Designing a minibinder against a DNA methylase domain protein

The target was a DNA methylase N-4/N-6 domain-containing protein from Actinomycetes.

Target sequence: MTDCFPQPFARRRPLISVWPTGQLDSHAQLAEGRYIPETAQDLDRMPPAVAAHAIATYTRPGDTVLDPDCGAGTVLTEALRSDRHAIGLTSQPRWWPVARANITAAKYDGATPDGMVLDHSPALAATRLAGMSGHLALILTALRPTASAHQSGRPGHVETESDAPVGRLQQALIECQPLLRSGGHIVVTVRPHRQRGRLLDLAGHAHEAARAAGLMPVDRCVALLAELRGDRLLVPASMAQRRSVARHERATGHPVTLPAHHDVLIFRAPDEAAAAAALRPPHLPQRPFAESQAAHGDVPGEAA

Starting binder sequence: MSEKERLAELARALRSGRVSAEEAIRRLMSILSGEPQDLSKETVKLLLHAFSSKDELIEYIERLARS

Predicted complex (target, then binder):
């Protein structure tokens, strides 16, 4: 009994390491999922099909999924629409309302699980989420190289190594790992990334960051962004993307490929620590505004 | 005027009734994104329902203005 994966009673086929998550292009996935249009502005978002596949593989209905860097909330929304609870963190005020709106839309479509978005970084949210220690089934997040540019542009902000996307991921994994239950998974998606024509091995760096956080790698998959059609792989690339590839090829003097996949890195936390934490009942934080209001706003009116 | 100053003025306008909650959502999203946003009526309704009340929206904007 050492298998930590979900029981396969509902599955007729083995899990495979290439996910067919590109049958609809990015815009069609958002439209079909009834996402608000502003979701498309989250350029680092996990595609809904990729999120849905990971959630179905590593959780059961009623489980709780955390995205510690949720952006527009595609992970959260896919969790709710598949009968899982969802917790999202974002430190960017731009994304909190978008993620909330997508959660609300899922509720309007009949989703019943609880969905929550906190406008905190993982480091600041540790106290707020302590009541969930040992209870999460899955931490699911995309590495977000673009999001760091917004923070680094703030007045008075000094860039540090922790502002780099991999450093932020490592910190999020350190802070959120204790929330996982025994047998829980961490799944990180990483898209190909080039800087000045050179490939940055962000998947390798994310793997090392997770190991540094004490996580055990257990699998690596590929999530397709291309449509499988017969014997063809159809990549939905814009003219701008094709021009960018050509520009990089000229800059480097080597062939450059169009991206057609995300890397999917799968990890587990050690079982003993998670089991001890799970003996305590789970406890979600109250909403920040309601909690603040309840603490201050109930007493003076009774004196009248 | 700065982002924080625009947020503070938006909160005051919403609290005083000079702008509706729907218009406040439109201005908020433009401020936070750094560019004009052309939100549909459906999107504005969803964003409004993300807040349990007008007071919650006001308090959210005020908190952003202070941070």
């Amino acid at each position: 009994m050492t298998d930590c994966f979900p029981q396969p009673f509902a599955r007729r086929r083995p899990l495979i390491s290439v996910w067919p998550t590109g049958q609809l292009d990015s815009h069609a996935q958002l439209a079909e999922g009834r996402y608000i249009p502003e979701t498309a502005q989250d350029l680092d978002r996990m595609p809904p099909a990729v999120a849905a596949h990971a959630i179905a593989t590593y959780t059961r209905p009623g489980d709780t999924v955390l995205d510690p860097d949720c952006g527009a909330g595609t992970v959260l929304t896919e969790a709710l629409r598949s009968d899982r609870h969802a917790i999202g963190l974002t430190s960017q005020p731009r994304w909190w309302p978008v993620a909330r709106a997508n959660i609300t839309a899922a509720k309007y479509d009949g989703a019943t699980p609880d969905g929550m978005v906190l406008d905190h970084s993982p480091a600041l949210a540790a106290t707020r989420l302590a009541g969930m220690s040992g209870h999460l089934a899955l931490i699911l997040t995309a590495l977000r190289p673009t999001a760091s540019a917004h923070q680094s542009g703030r007045p008075g902000h000094v860039e540090t190594e922790s502002d780099a996307p991999v450093g932020r991921l490592q910190q999020a994994l350190i802070e959120c790992q204790p929330l996982l239950r025994s047998g829980g998974h961490i799944v990180v998606t990483v898209r190909p990334h080039r800087q000045r024509g050179r490939l940055l091995d962000l998947a390798g760096h994310a793997h090392e960051a997770a190991r540094a956080a004490g996580l055990m790698p257990v699998d690596r998959c590929v999530a397709l962004l291309a449509e499988l059609r017969g014997d063809r792989l159809l990549v939905p690339a814009s003219m701008a993307q094709r021009r960018s590839v050509a520009r990089h090829e000229r800059a480097t003097g080597h062939p450059v490929t169009l991206p057609a996949h995300h890397d999917v890195l799968i990890f587990r936390a050690p079982d003993e620590a998670a089991a001890a934490a799970a003996l305590r009942p789970p406890h979600l934080p109250q909403r920040p505004f309601a909690e603040s209001q309840a603490a201050h706003g109930d007493v003076p009116g009774e004196a009248a | 005027m700065s982002e924080k100053e625009r947020l503070a003025e938006l909160a005051r306008a919403l609290r005083s009734g000079r702008v509706s909650a729907e218009e406040a959502i439109r201005r908020l999203m433009s401020i936070l994104s750094g560019e004009p946003q052309d939100l549909s009526k459906e999107t504005v309704k969803l964003l409004l329902h993300a807040f349990s009340s007008k007071d919650e929206l006001i308090e959210y904007i005020e908190r952003l203005a202070r941070s």

All structures and effects on binding described here were computed predictions, not measurements.

1. The first candidate carried T43L in binder helix 3, where threonine had rested against target I36. The edit was predicted to be strongly deleterious. The binder could no longer be placed reliably, which suggested that leucine was too bulky or too nonpolar here.

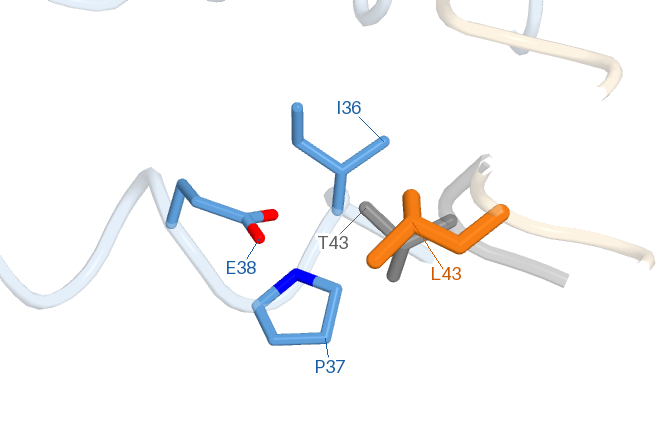
Binder edit T43L near target I36, P37 and E38, with the old side chain in gray, the new one in orange and target residues in blue. Throughout, dashed lines are the polar contacts of just the one model drawn; the text goes by what most predictions agree on, which may be fewer bonds.

2. M29P and E59Y were made together. Binder M29 had contacted target P97, while binder E59 had grazed target F289. This pair was predicted to be highly deleterious. In a shifted pose, the proline still met target P97 and the tyrosine reached target Q293, but binder E56 left target F289. Proline may have distorted helix 2, although its effect was not isolated.

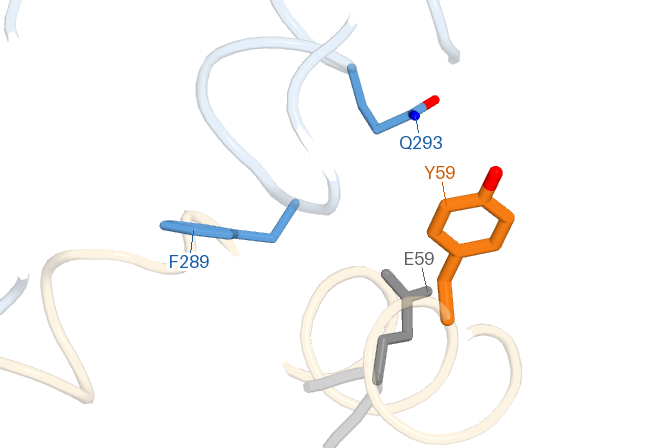
Binder edit E59Y beside target F289 and Q293.

3. T43S removed a methyl group from the binder threonine that lay against target I36. It was predicted to be beneficial, and this candidate became the current lead. Serine formed a hydrogen bond to target E38, and the binder resettled, its L46 reaching target I36 and its L47 reaching target I36 and V98. A small polar side chain probably let helix 3 sit closer to this hydrophobic surface.

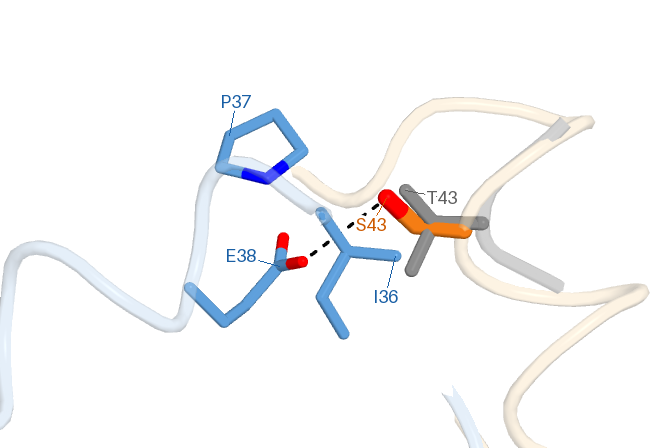
Binder edit T43S with target I36, P37 and E38.

4. Q37E and A50I changed a binder loop glutamine hydrogen-bonded to target Q41 and a helix 3 alanine touching target R100. The predicted effect was neutral, so neither was kept. The glutamate made a salt bridge with target R94 but approached the like charge of target E38, and the isoleucine covered target W96, P97, R100 and A101. As the pose moved, binder L46, L47 and Y60 lost contacts, so gains and losses may have cancelled.

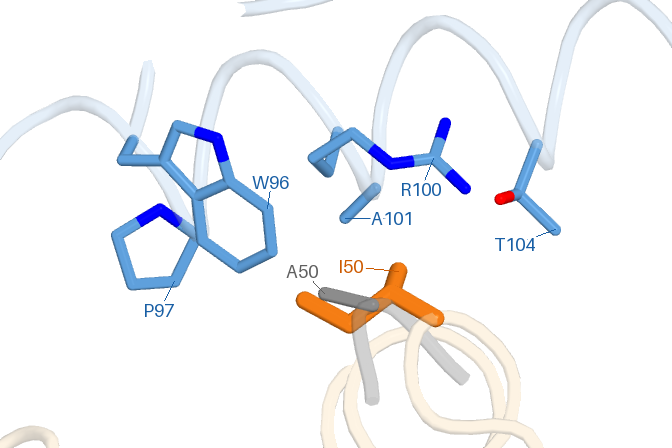
Binder edit A50I among target W96, P97, R100, A101 and T104.

5. The next candidate combined L47V with E59D. Binder L47, in helix 3, had nestled among target I36, P97, V98 and A101, whereas binder E59 had no consistent partner. The combination was predicted to be strongly deleterious. Valine retained only target P97, aspartate found no partner, and the pose changed. The shorter reach of valine was the likelier cause.

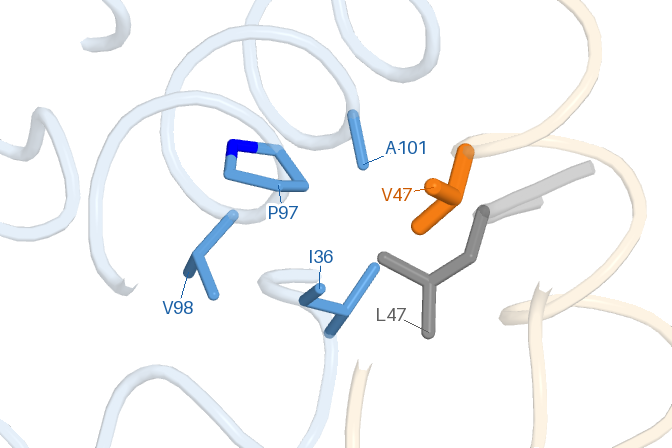
Binder edit L47V facing target I36, P97, V98 and A101.

6. E59L altered only that helix 4 glutamate, which lacked any lasting target contact. It was predicted to be neutral and was not carried forward. Leucine did not engage the target either, suggesting that this position mattered little and that the earlier pairs involving it had suffered mainly from their other edits.

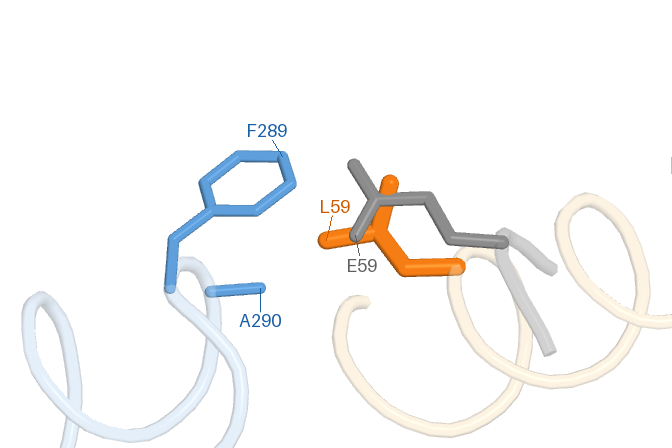
Binder edit E59L shown with target F289 and A290.

7. S52K was paired with Y60W. Binder S52, in a loop, had no regular partner, while binder Y60, in helix 4, had touched target W96 and hydrogen-bonded to the backbone of target P93. Predicted to be beneficial, both edits joined T43S in the current lead. Lysine only brushed target R100, but tryptophan spread across target P93, W96, P97 and F289 and hydrogen-bonded to target D119. Its broad ring plausibly suited this patch of prolines and aromatics, though neither edit was tested alone.

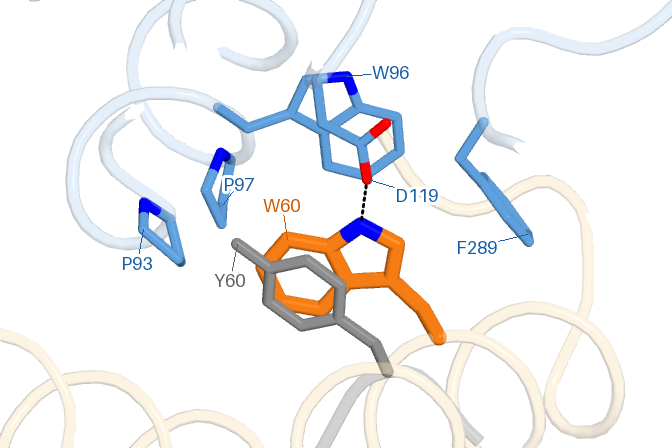
Binder edit Y60W with target P93, W96, P97, D119 and F289.

8. S33P and K52Y replaced a binder helix 2 serine lying against target R94 and the loop lysine that skimmed target R100. The prediction was strongly deleterious. Proline scarcely reached target R94, tyrosine met target V299, and in the altered pose binder A50 lost a backbone hydrogen bond to target R100. Proline lacks the amide hydrogen used in helical bonding and may have disturbed helix 2, but the tyrosine could also have contributed.

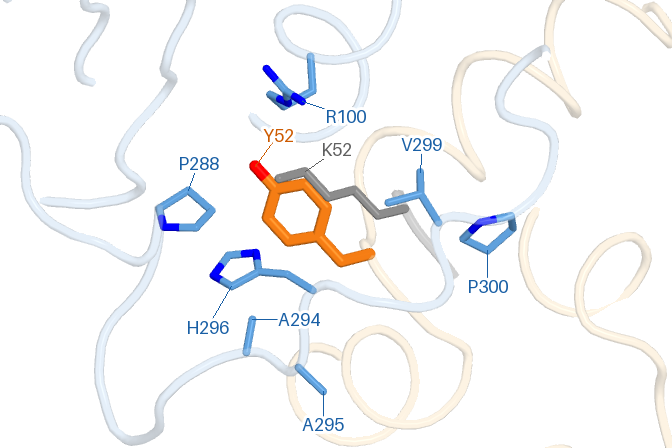
Binder edit K52Y with target residues including R100, H296, V299 and P300.

9. L32V came with F51N. Binder L32, in helix 2, had leaned on target P93 and R94, and binder F51, in a loop, on target W96 and P97. Together they were predicted to be severely deleterious. No dependable model of the complex emerged. Both edits reduced nonpolar surface facing the same target helix, a possible reason for the loss.

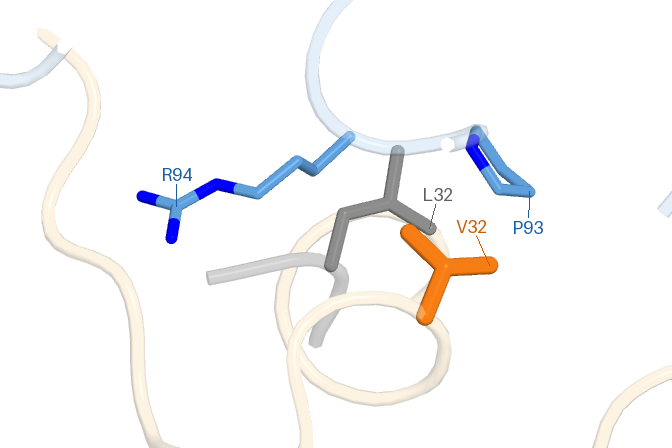
Binder edit L32V near target P93 and R94.

10. In this candidate the edits were L39K and E59M. Binder loop residue L39 had lain against target E38, and binder E59 had lightly touched target F289 and E291. A strongly deleterious effect was predicted. The binder's placement became uncertain, leaving no new contacts to interpret. Since position 59 had tolerated leucine, suspicion fell mainly on L39K, even though it offered a positive charge to an acidic neighbour.

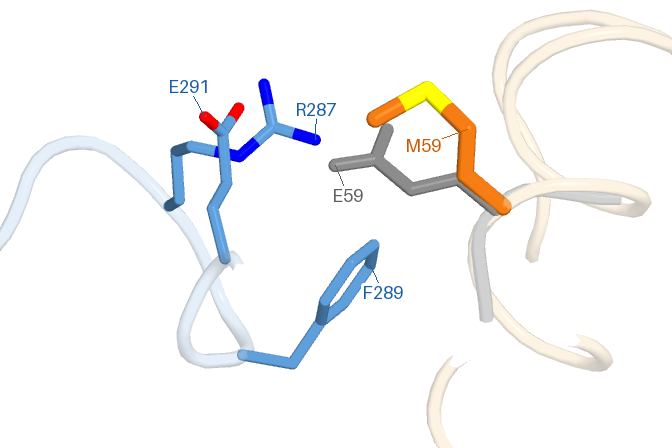
Binder edit E59M, with the variant superimposed on the earlier design's pose, near target R287, F289 and E291.

11. L32Y put an aromatic ring in place of the binder leucine contacting target P93 and R94. On its own it was predicted to be highly deleterious. Tyrosine kept target R94 and made a backbone hydrogen bond with it, but lost target P93. Although binder L46 gained target A101, binder M29 left target P97 and binder S43 lost its hydrogen bond to target E38. The larger ring probably pushed the binder out of register.

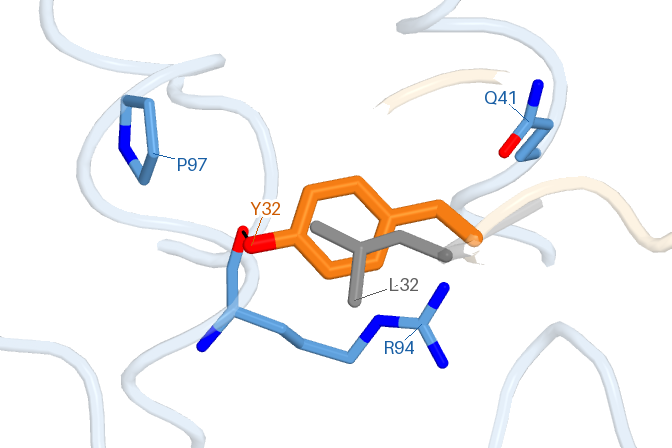
Binder edit L32Y, with the old binder superimposed on the new pose, near target Q41, R94 and P97.

12. F51Y added a hydroxyl to the binder loop ring that sat on target W96 and P97. The edit was predicted to be beneficial and entered the current lead. Tyrosine kept both partners. With a change of pose, binder A50 gained target W96 but lost its backbone hydrogen bond to target R100, and binder H49 left target Y108. These contacts did not clearly explain the gain.

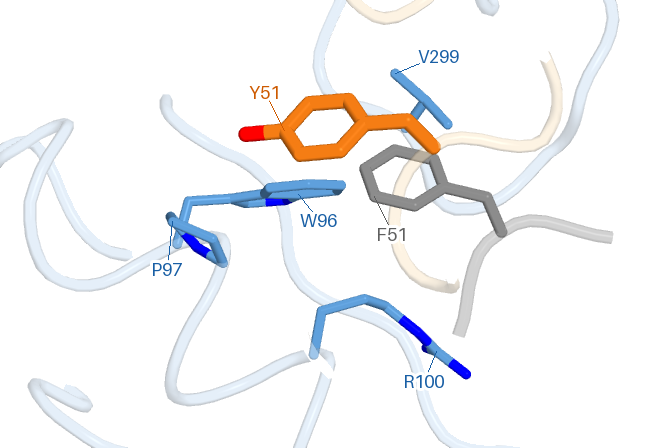
Binder edit F51Y with target W96, P97, R100 and V299.

13. L39V and L46G shortened two binder leucines, the first touching target E38 and the second spanning target I36, A101, T104, A105 and Y108. The pair was predicted to be severely deleterious. No trustworthy pose remained. Glycine probably emptied a hydrophobic pocket and loosened helix 3, though valine may have added to the damage.

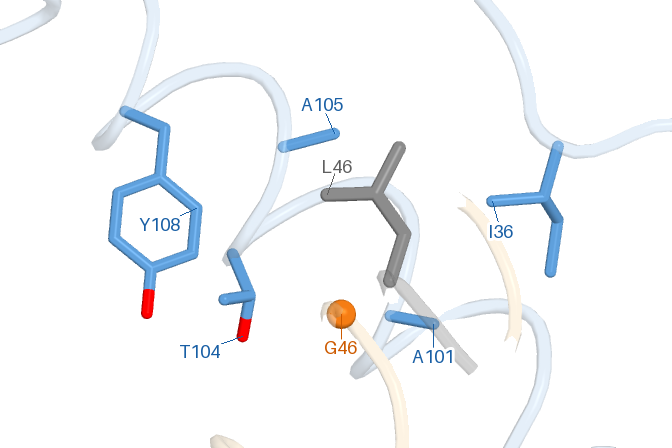
Binder edit L46G among target I36, A101, T104, A105 and Y108.

14. L32K was combined with R63E. Binder L32 had rested on target P93 and R94, while binder R63, in helix 4, had only just reached target P300. The predicted outcome was strongly deleterious. The complex could not be modelled with confidence. Repulsion between the lysine and target R94 was a plausible cause, but could not be separated from the charge reversal at binder position 63.

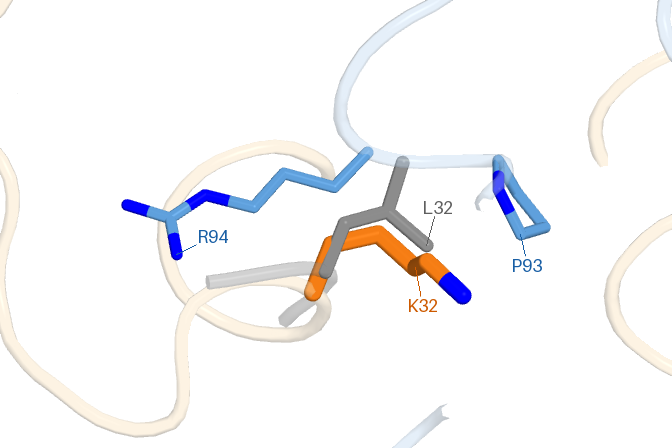
Binder edit L32K, with the variant overlaid on the earlier design's pose, beside target P93 and R94.

15. L39P and E56P replaced the binder loop leucine next to target E38 and a helix 4 glutamate that by then had no stable partner. They were predicted to be highly deleterious. Binder P39 hardly met target E38, and binder P56 stayed unengaged. The binder moved, gaining contacts through its L32 and S40, but its Q37 lost the hydrogen bond to target Q41, and its L46 and L47 left target I36. Either proline could have strained the backbone.

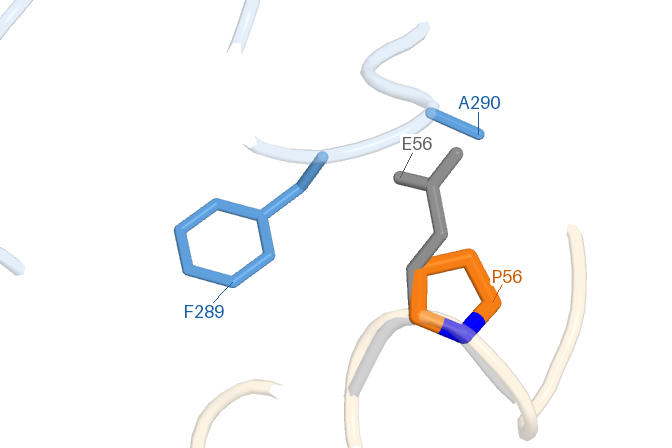
Binder edit E56P, with the old binder overlaid on the new pose, near target F289 and A290.

The best design was candidate 12, carrying T43S, F51Y, S52K and Y60W. Together these edits were predicted to be strongly beneficial relative to the start, and the interface was modelled with confidence.

Final binder sequence: MSEKERLAELARALRSGRVSAEEAIRRLMSILSGEPQDLSKESVKLLLHAYKSKDELIEWIERLARS

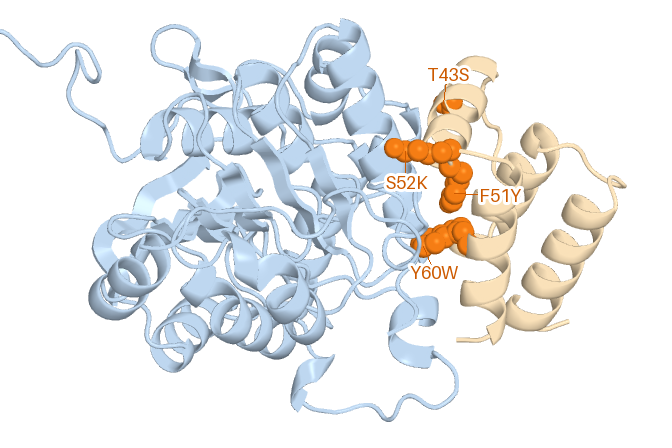
The whole final complex, with the target in pale blue, the binder in pale orange and side chains that differ from the start as orange spheres.

For this target, the predictions favored a hydrophobic face on binder helix 3, with leucines at 46 and 47 covering target I36 and the helical surface from P97 to Y108. Beside it, they favored a small hydrogen-bonding serine at binder position 43, facing target E38. Aromatic rings suited the patch around target W96: tyrosine at binder position 51 and probably tryptophan at 60, which was only tested alongside S52K. Leucine remained the preferred residue at binder position 32, against target P93 and R94, and apparently at 39, against target E38. Binder M29, S33, H49, A50 and L64 supplied further packing, and binder Q37 hydrogen-bonded to target Q41, while binder position 59 offered no evident gain.

The predictions disfavored bulkier replacements at binder positions 43 and 32, as leucine and tyrosine respectively showed. On the less direct evidence of paired edits, they also argued against shortening or charging the interface leucines, removing the ring at binder position 51, and putting proline into the binder's helices or the loop facing target E38.